# Side-chain requirements of a minibinder against a cupin domain

The target is a cupin domain-containing protein from Pseudomonadota, and the sequence used here may represent only one domain of it. The binding site spans several β-strands and their neighbouring loops, including segments near both ends of the chain.

Target sequence: MAIPHTHPGQPVDIAAAVAAGALSATALFKSRDLEVIRLLIPAGKGLPPHRVPGEITVQCVSGQIEIGLDGESAQLAPGQLLYLTGDAMHSVLAITDACALVTIALQAPSTVL

The binder is a 65-residue miniprotein that lays two helices across this site.

Starting sequence: SAAAIREMREERDLLREELEQYERLERELRESGGDPELLERVRRMIGTLRFLISMFEYALREAQQ

Structure prediction before any mutation:
């Protein structure tokens, strides 16, 4: 069953286990200014290099994650968060089965409310 | 799972609809010489929506293998 977007003021469970080696992405909610996504990433899988105009945070909830940054990398363990400025090139690799929480700033233009 | 794939597909489709709306707005602002600050914000939103769509498309490809 698909998980509907959470409502303002309603808590949502973030942590979940990687099921059957499957990568998945769940939008926990999307508002005018934010999208928050839970990624479940099997060991050895991840997201290819990309960049996003908006600011991003990546929080490791469980497992071990490597974030690739223009010729360097950063390791994330549970409880750690990485902030990326807009247009930063990055990639994601799960070292072990991992759960990550990704927050993306949208900043919707006011005339498109 | 089939539920997870359906959820990702639904989110991607919603994002695609939103992207089309912003692409139409960008074109209108560009052609009319609209407010440059608004145009910049619309373009940033387009880029972010394209990323989100690509992420869900990637996750779908991985889940269906």

All structures and changes in binding described here come from computational prediction, and none has been measured. Each mutant is made from, and compared with, the best design up to that point, called the parent sequence. Every swap is in the binder.

## 1. Leu15Phe and Leu52Ile

With Leu15Phe and Leu52Ile, predicted affinity is essentially unchanged. On the first helix, Phe15 keeps the leucine's contact with target Lys30 and also reaches Glu35. On the second, Ile52 lies against target Glu35 and Ile104, as its predecessor does. Elsewhere, binder Leu14 and Met55 gain contacts while Thr48 loses its own, so gains and losses may cancel. The starting design remains the parent sequence.

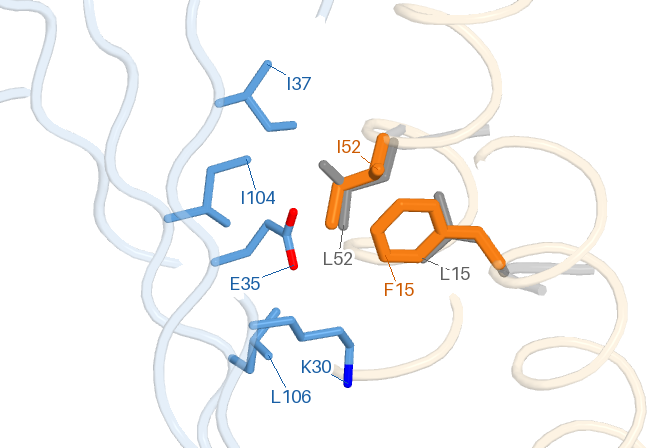
Leu15Phe and Leu52Ile near target Lys30, Glu35 and Ile104, with old side chains in gray, new ones in orange and target residues in blue. Only one of the repeated predictions is pictured each time, with dashes for its possible hydrogen bonds; the text counts only contacts that most of the models share.

## 2. Thr48Ile and Met55Pro

Predicted affinity holds about level when Thr48Ile and Met55Pro enter the second helix. Isoleucine has no hydroxyl, and the hydrogen bond to the backbone of target Gly54 gives way to packing against Pro53, Leu106 and Gln107. Pro55 retains the methionine's contact with target Leu47 but not with Ile37. Although proline usually strains a helix, the pair appears tolerated. Neither swap is kept.

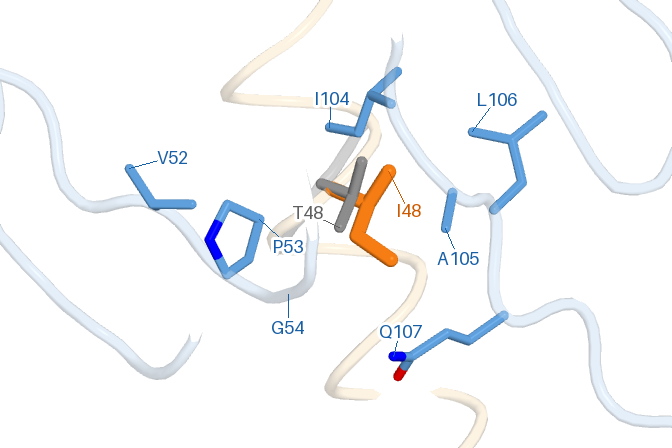
Thr48Ile beside target Val52, Pro53, Gly54, Leu106 and Gln107.

## 3. Glu7Arg, Glu11Asp, Glu18Pro and Phe56Trp

This mutant combines Glu7Arg, Glu11Asp, Glu18Pro and Phe56Trp, and its predicted affinity falls. Binder Arg7 and Asp11 form hydrogen bonds to the target backbone at Ala27, and Trp56 does so at Ala25. Pro18, however, abolishes the salt bridge to target Lys30 and removes a backbone hydrogen-bond donor from the first helix. That cost plausibly outweighs the new bonds, though no swap is tested alone.

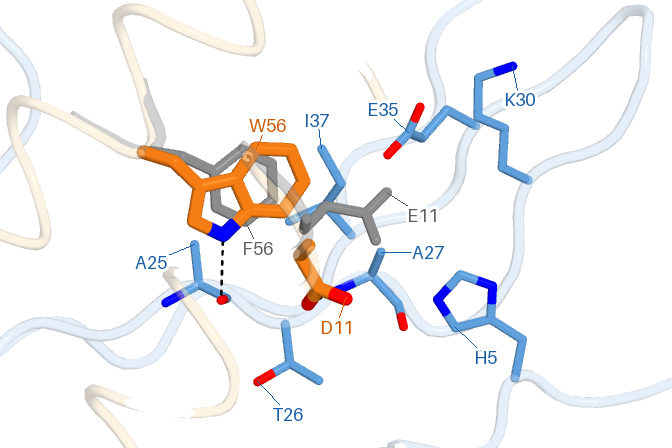
Glu11Asp and Phe56Trp with target His5, Ala25, Ala27 and Ile37.

## 4. Glu11Asp and Leu15Tyr

When Glu11Asp is paired with Leu15Tyr, predicted affinity rises sharply. Tyr15 preserves the packing against target Lys30 and extends to Glu35, with which it forms a hydrogen bond. The shorter Asp11 exchanges a hydrogen bond to target His5 for one to the backbone of Ile3, and no longer holds its negative charge close to target Glu35. Binder Glu7 takes over the bond to His5.

The likely benefit is that target Glu35 gains a donor and loses a repulsive neighbour. Phenylalanine, which lacks the hydroxyl, brings no gain in mutant 1, and Asp11 does not rescue mutant 3, but neither comparison isolates a swap. Both are carried into the new parent sequence.

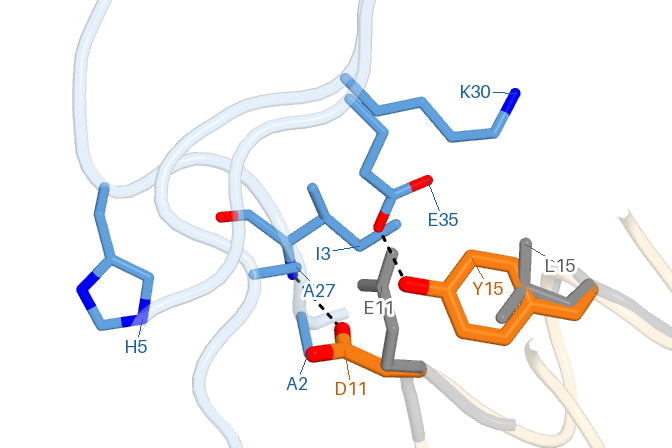
Glu11Asp and Leu15Tyr among target Ile3, His5, Lys30 and Glu35.

## 5. Glu18Gln and Arg41His

Glu18Gln with Arg41His produces a large fall in predicted affinity. Neutral Gln18 still reaches target Lys30, but through a hydrogen bond in place of a salt bridge, and binder Tyr15 loses contact with that lysine. On the second helix, His41 stays against target Pro109 while its hydrogen bond shifts from the backbone of Ala108 to that of Gln107. The missing charge at position 18 is a reasonable explanation, although the histidine may contribute.

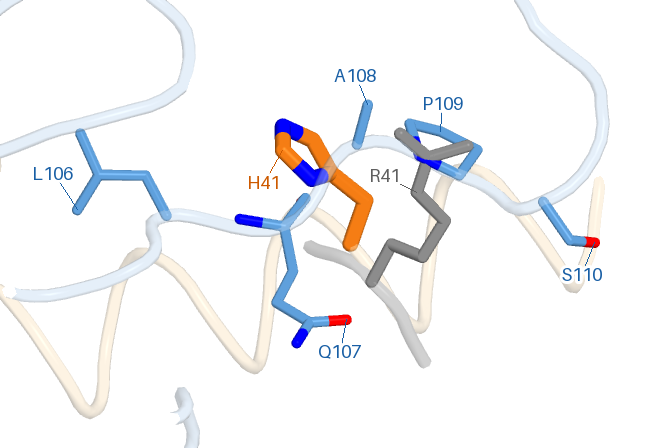
Arg41His alongside the target segment from Leu106 to Ser110.

## 6. Glu7His and Val42Phe

Predicted affinity falls with Glu7His and Val42Phe. His7 gives up the glutamate's hydrogen bond to target His5 and finds no lasting partner. Phe42 rests on target Pro109 just as the valine does. The mutant thus seems to surrender a polar interaction while its larger ring reaches nothing new.

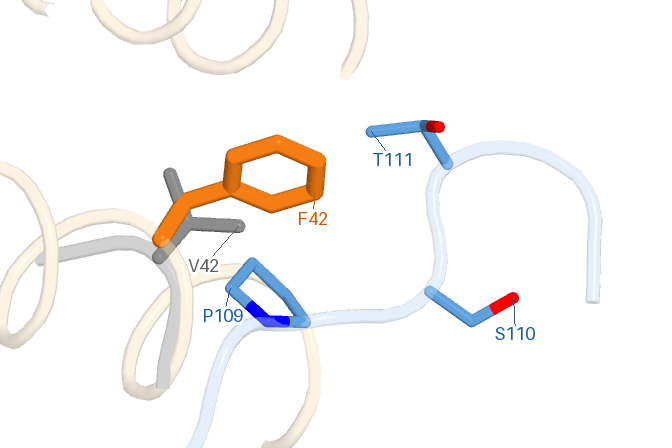
Val42Phe next to target Pro109, Ser110 and Thr111.

## 7. Glu18Thr, Arg44His, Met45Tyr and Phe56Leu

Together, Glu18Thr, Arg44His, Met45Tyr and Phe56Leu make predicted affinity fall steeply. The mutant cannot be placed reliably on the target, so its contacts offer no explanation. In the parent sequence, these positions supply the salt bridge to target Lys30, a hydrogen bond to Gln107, and packing against Pro53, Leu106, Ala108 and Ala25. Disturbing both helices may remove too much support at once.

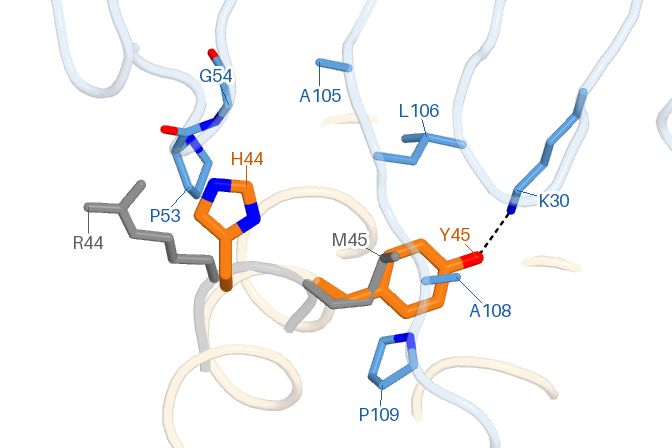
Met45Tyr and Arg44His with target Lys30, Pro53, Leu106 and Ala108.

## 8. Glu10Ala and Phe51Thr

The swaps Glu10Ala and Phe51Thr both shrink a side chain, and predicted affinity rises. Ala10 meets target Ala2, whereas the glutamate has no stable contact. Thr51 gives up the ring's contact with target Ile104, stays against His50 and Val52, and adds a hydrogen bond to the backbone of target Arg51. A small hydroxyl-bearing residue probably suits the accessible backbone of this loop, though either swap could account for the gain. Both join the parent sequence.

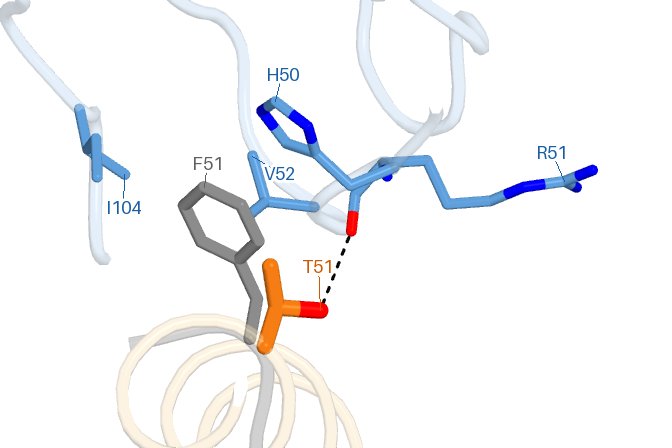
Phe51Thr beside target His50, Arg51, Val52 and Ile104.

## 9. Leu14Met and Glu62Gln

For the mutant carrying Leu14Met and Glu62Gln, predicted affinity falls. Met14 keeps the leucine's contact with target Ala2 but loses Ile3, from which binder Asp11 also detaches. Near the end of the second helix, Gln62 lies against target Leu23 and forgoes the salt bridge to Lys45. Either the looser hold on the target's N-terminus or the lost charge pair could be responsible.

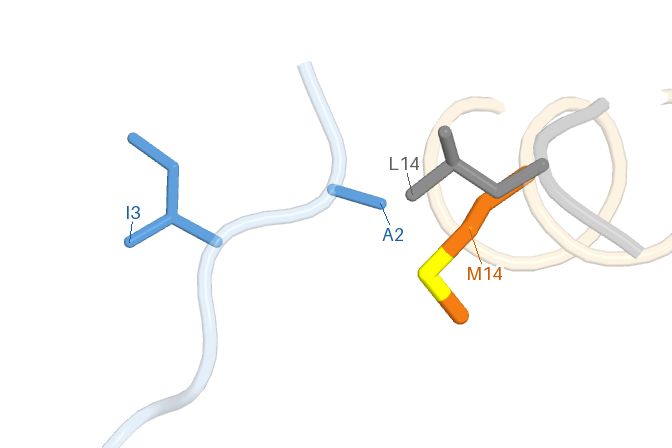
Leu14Met with target Ala2 and Ile3.

## 10. Glu7Val and Asp11Lys

A fall in predicted affinity follows Glu7Val and Asp11Lys. The Val7 side chain cannot hydrogen-bond to target His5, and Lys11 touches target Ile3 and Ala27 without the aspartate's bond to the backbone. Binder Ala10 and Leu14 also lose target Ala2. The target's N-terminal segment appears to need specific hydrogen bonds, for which packing is a poor substitute.

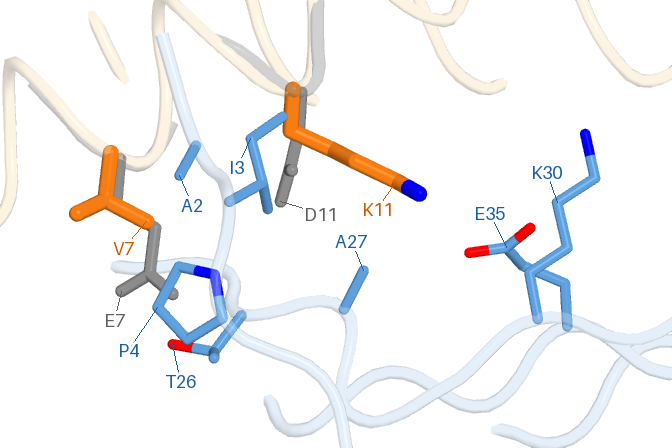
Asp11Lys and Glu7Val near target Ala2, Ile3 and Ala27.

## 11. Tyr15Asn and Ala63Val

With Tyr15Asn and Ala63Val in place, predicted affinity falls. Asn15 forms hydrogen bonds to target Lys30 and Glu35, but lacks the ring's packing against Ile3 and Glu35. Val63, like the alanine, only grazes the target around Leu23. Read alongside the phenylalanine mutant, this suggests that position 15 benefits from having bulk and a donor in the same side chain.

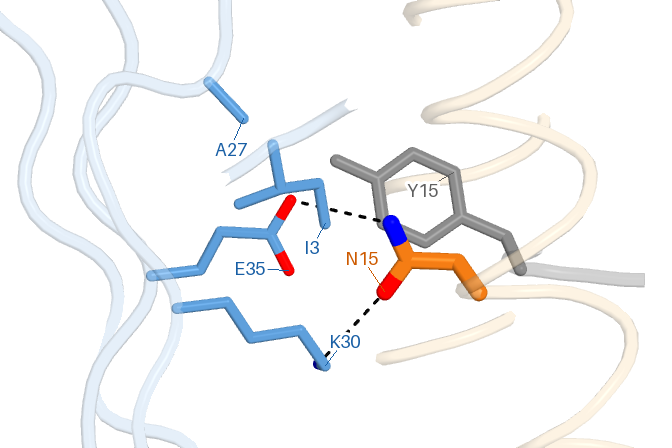
Tyr15Asn among target Ile3, Ala27, Lys30 and Glu35.

## 12. Gly47Leu and Glu62Asn

Gly47Leu and Glu62Asn leave predicted affinity about where it is. The new leucine settles against target Pro53, which the glycine scarcely reaches, while Asn62 trades the salt bridge to target Lys45 for contact with Leu23. Either that bridge is worth little or the added packing compensates for it. The parent sequence is retained.

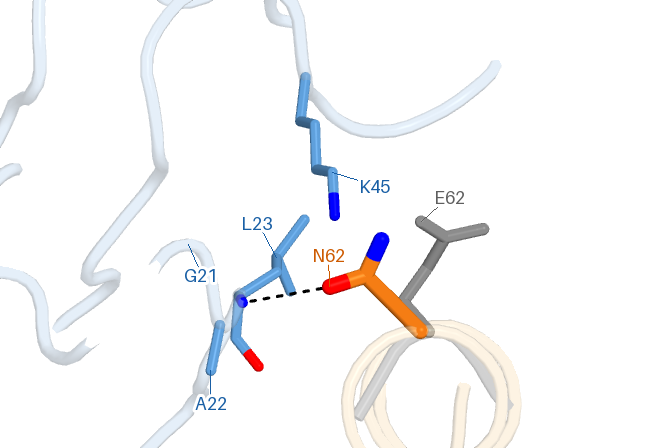
Glu62Asn near target Ala22, Leu23 and Lys45.

## 13. Glu18Ala, Thr51Asn, Tyr58Lys and Glu62Val

Combining Glu18Ala, Thr51Asn, Tyr58Lys and Glu62Val causes predicted affinity to fall sharply. No dependable binding arrangement emerges, so only the parent's contacts can guide interpretation. The swaps remove the acidic partners of target Lys30 and Lys45, the ring lying on target Leu47 and Pro48, and the threonine bonded to target Arg51. Their separate costs are unknown.

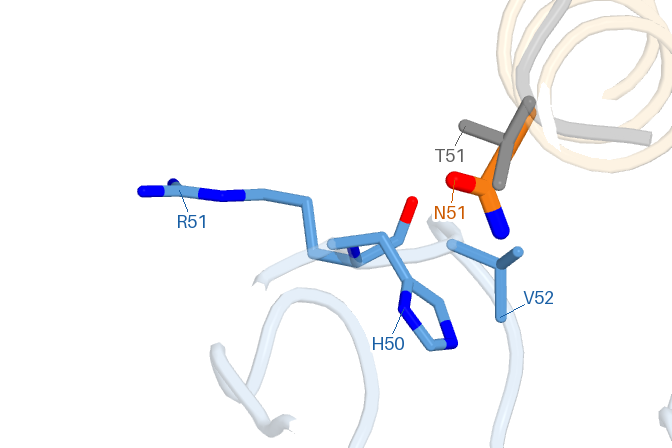
Thr51Asn superimposed on the parent's pose, with target His50, Arg51 and Val52.

## 14. Tyr15Trp, Met45Arg, Thr48Tyr and Ala59Pro

The mutant with Tyr15Trp, Met45Arg, Thr48Tyr and Ala59Pro falls far below the parent sequence in predicted affinity. Its position on the target is too uncertain to assign contacts. Larger residues replace the tyrosine bonded to target Glu35, the methionine against target Leu106 and Ala108, and a threonine in only marginal contact. Crowding, added positive charge near target Lys30 and distortion of the second helix by proline are all possible causes.

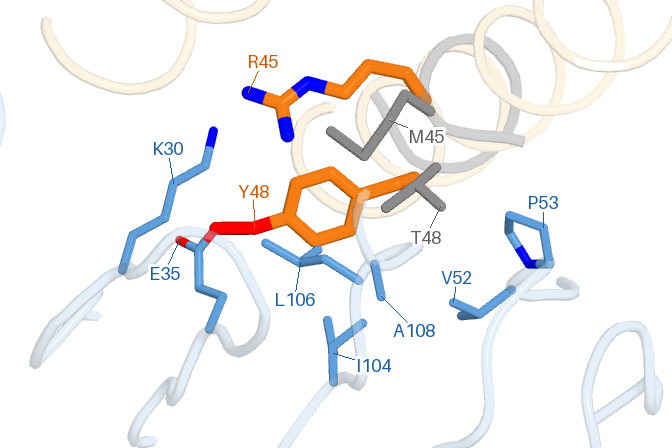
Thr48Tyr and Met45Arg with target Lys30, Val52, Pro53 and Leu106.

## 15. Glu7Tyr, Met8Leu, Asp11Leu and Ala63Leu

On introducing Glu7Tyr, Met8Leu, Asp11Leu and Ala63Leu, predicted affinity falls a long way. The modelled complex is again unreliable. In the parent sequence, Glu7 and Asp11 hydrogen-bond to target His5 and Ile3, Met8 covers target Ala25 and Ser24, and Ala63 is peripheral. Loss of the acidic pair would fit mutant 10, but remains an inference.

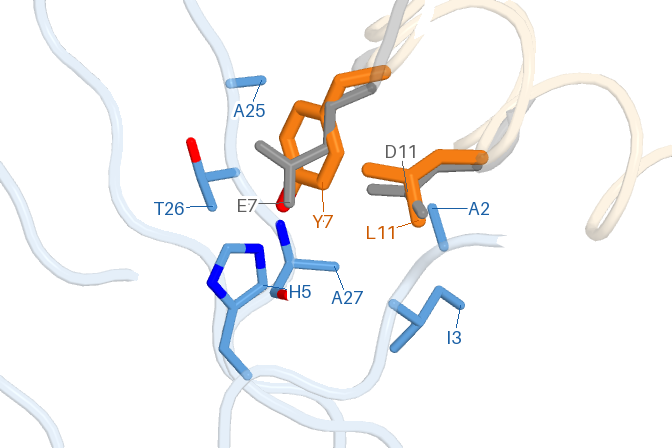
Glu7Tyr and Asp11Leu overlaid on the parent's pose, near target Ile3, His5 and Ala27.

## 16. Arg44Lys, Met45Glu, Met55Ile and Ala59Leu

With Arg44Lys, Met45Glu, Met55Ile and Ala59Leu, all on the second helix, predicted affinity rises. Glu45 exchanges the methionine's packing against target Leu106 and Ala108 for a salt bridge to Lys30. Lys44 stays against target Pro53 and touches Gln107 without the arginine's hydrogen bond. Ile55 adds target Pro48 to the existing contacts with Leu47 and His50, and Leu59 reaches target Leu23, Ala25 and Leu47, a nonpolar patch the alanine hardly meets.

Better charge pairing and fuller hydrophobic packing probably outweigh the losses, which include the bridge from binder Glu62 to target Lys45 and the contact of binder Ala10 with target Ala2. The contributions cannot be separated, and all four swaps are kept.

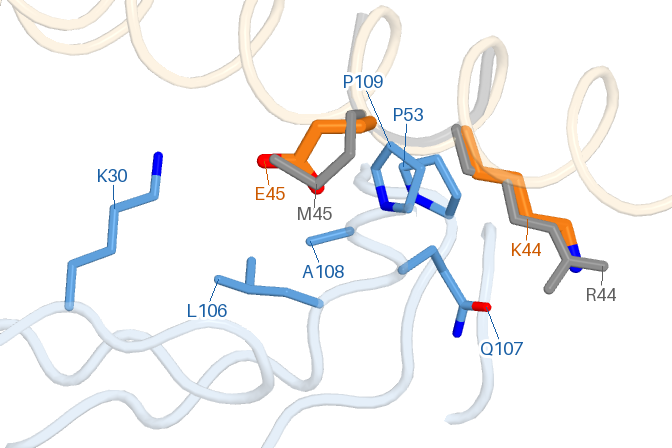
Met45Glu and Arg44Lys with target Lys30, Pro53, Leu106 and Gln107.

## The final design and what the target favors

Mutant 16 is the best design overall, with predicted affinity far above that of the start and a confidently modelled interface. It carries Glu10Ala, Glu11Asp, Leu15Tyr, Arg44Lys, Met45Glu, Phe51Thr, Met55Ile and Ala59Leu.

Final sequence: SAAAIREMRADRDLYREELEQYERLERELRESGGDPELLERVRKEIGTLRTLISIFEYLLREAQQ

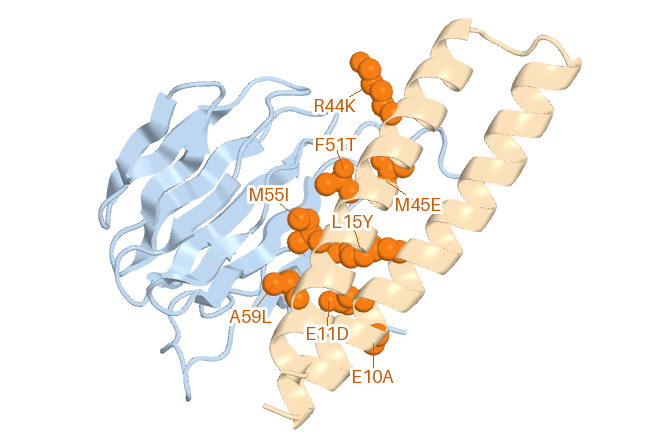
The final complex, with the target in pale blue, the binder in pale orange and side chains that differ from the start as orange spheres.

Because every mutant contains several swaps, preferences at single positions are inferred. The predictions chiefly favor a binder that complements target Lys30 and Glu35, with glutamates at positions 18 and 45 for the lysine and a tyrosine at 15 offering both ring and hydroxyl to the glutamate. They also favor holding the target's N-terminus through acidic hydrogen-bond acceptors at binder positions 7 and 11, supported by Leu14.

Along the second helix, the preferred residues are a small hydroxyl-bearing one at 51, facing the backbone of target Arg51, and branched hydrophobic ones at 55 and 59, which join binder Tyr58 over target Leu23, Leu47 and Pro48. The salt bridge from position 62 appears dispensable.

The predictions argue against replacing binder Glu7 or Glu18, since predicted affinity falls in every mutant that does so. They likewise disfavor combinations that put lysine or leucine at 11, asparagine or tryptophan at 15, or tyrosine or arginine at 45.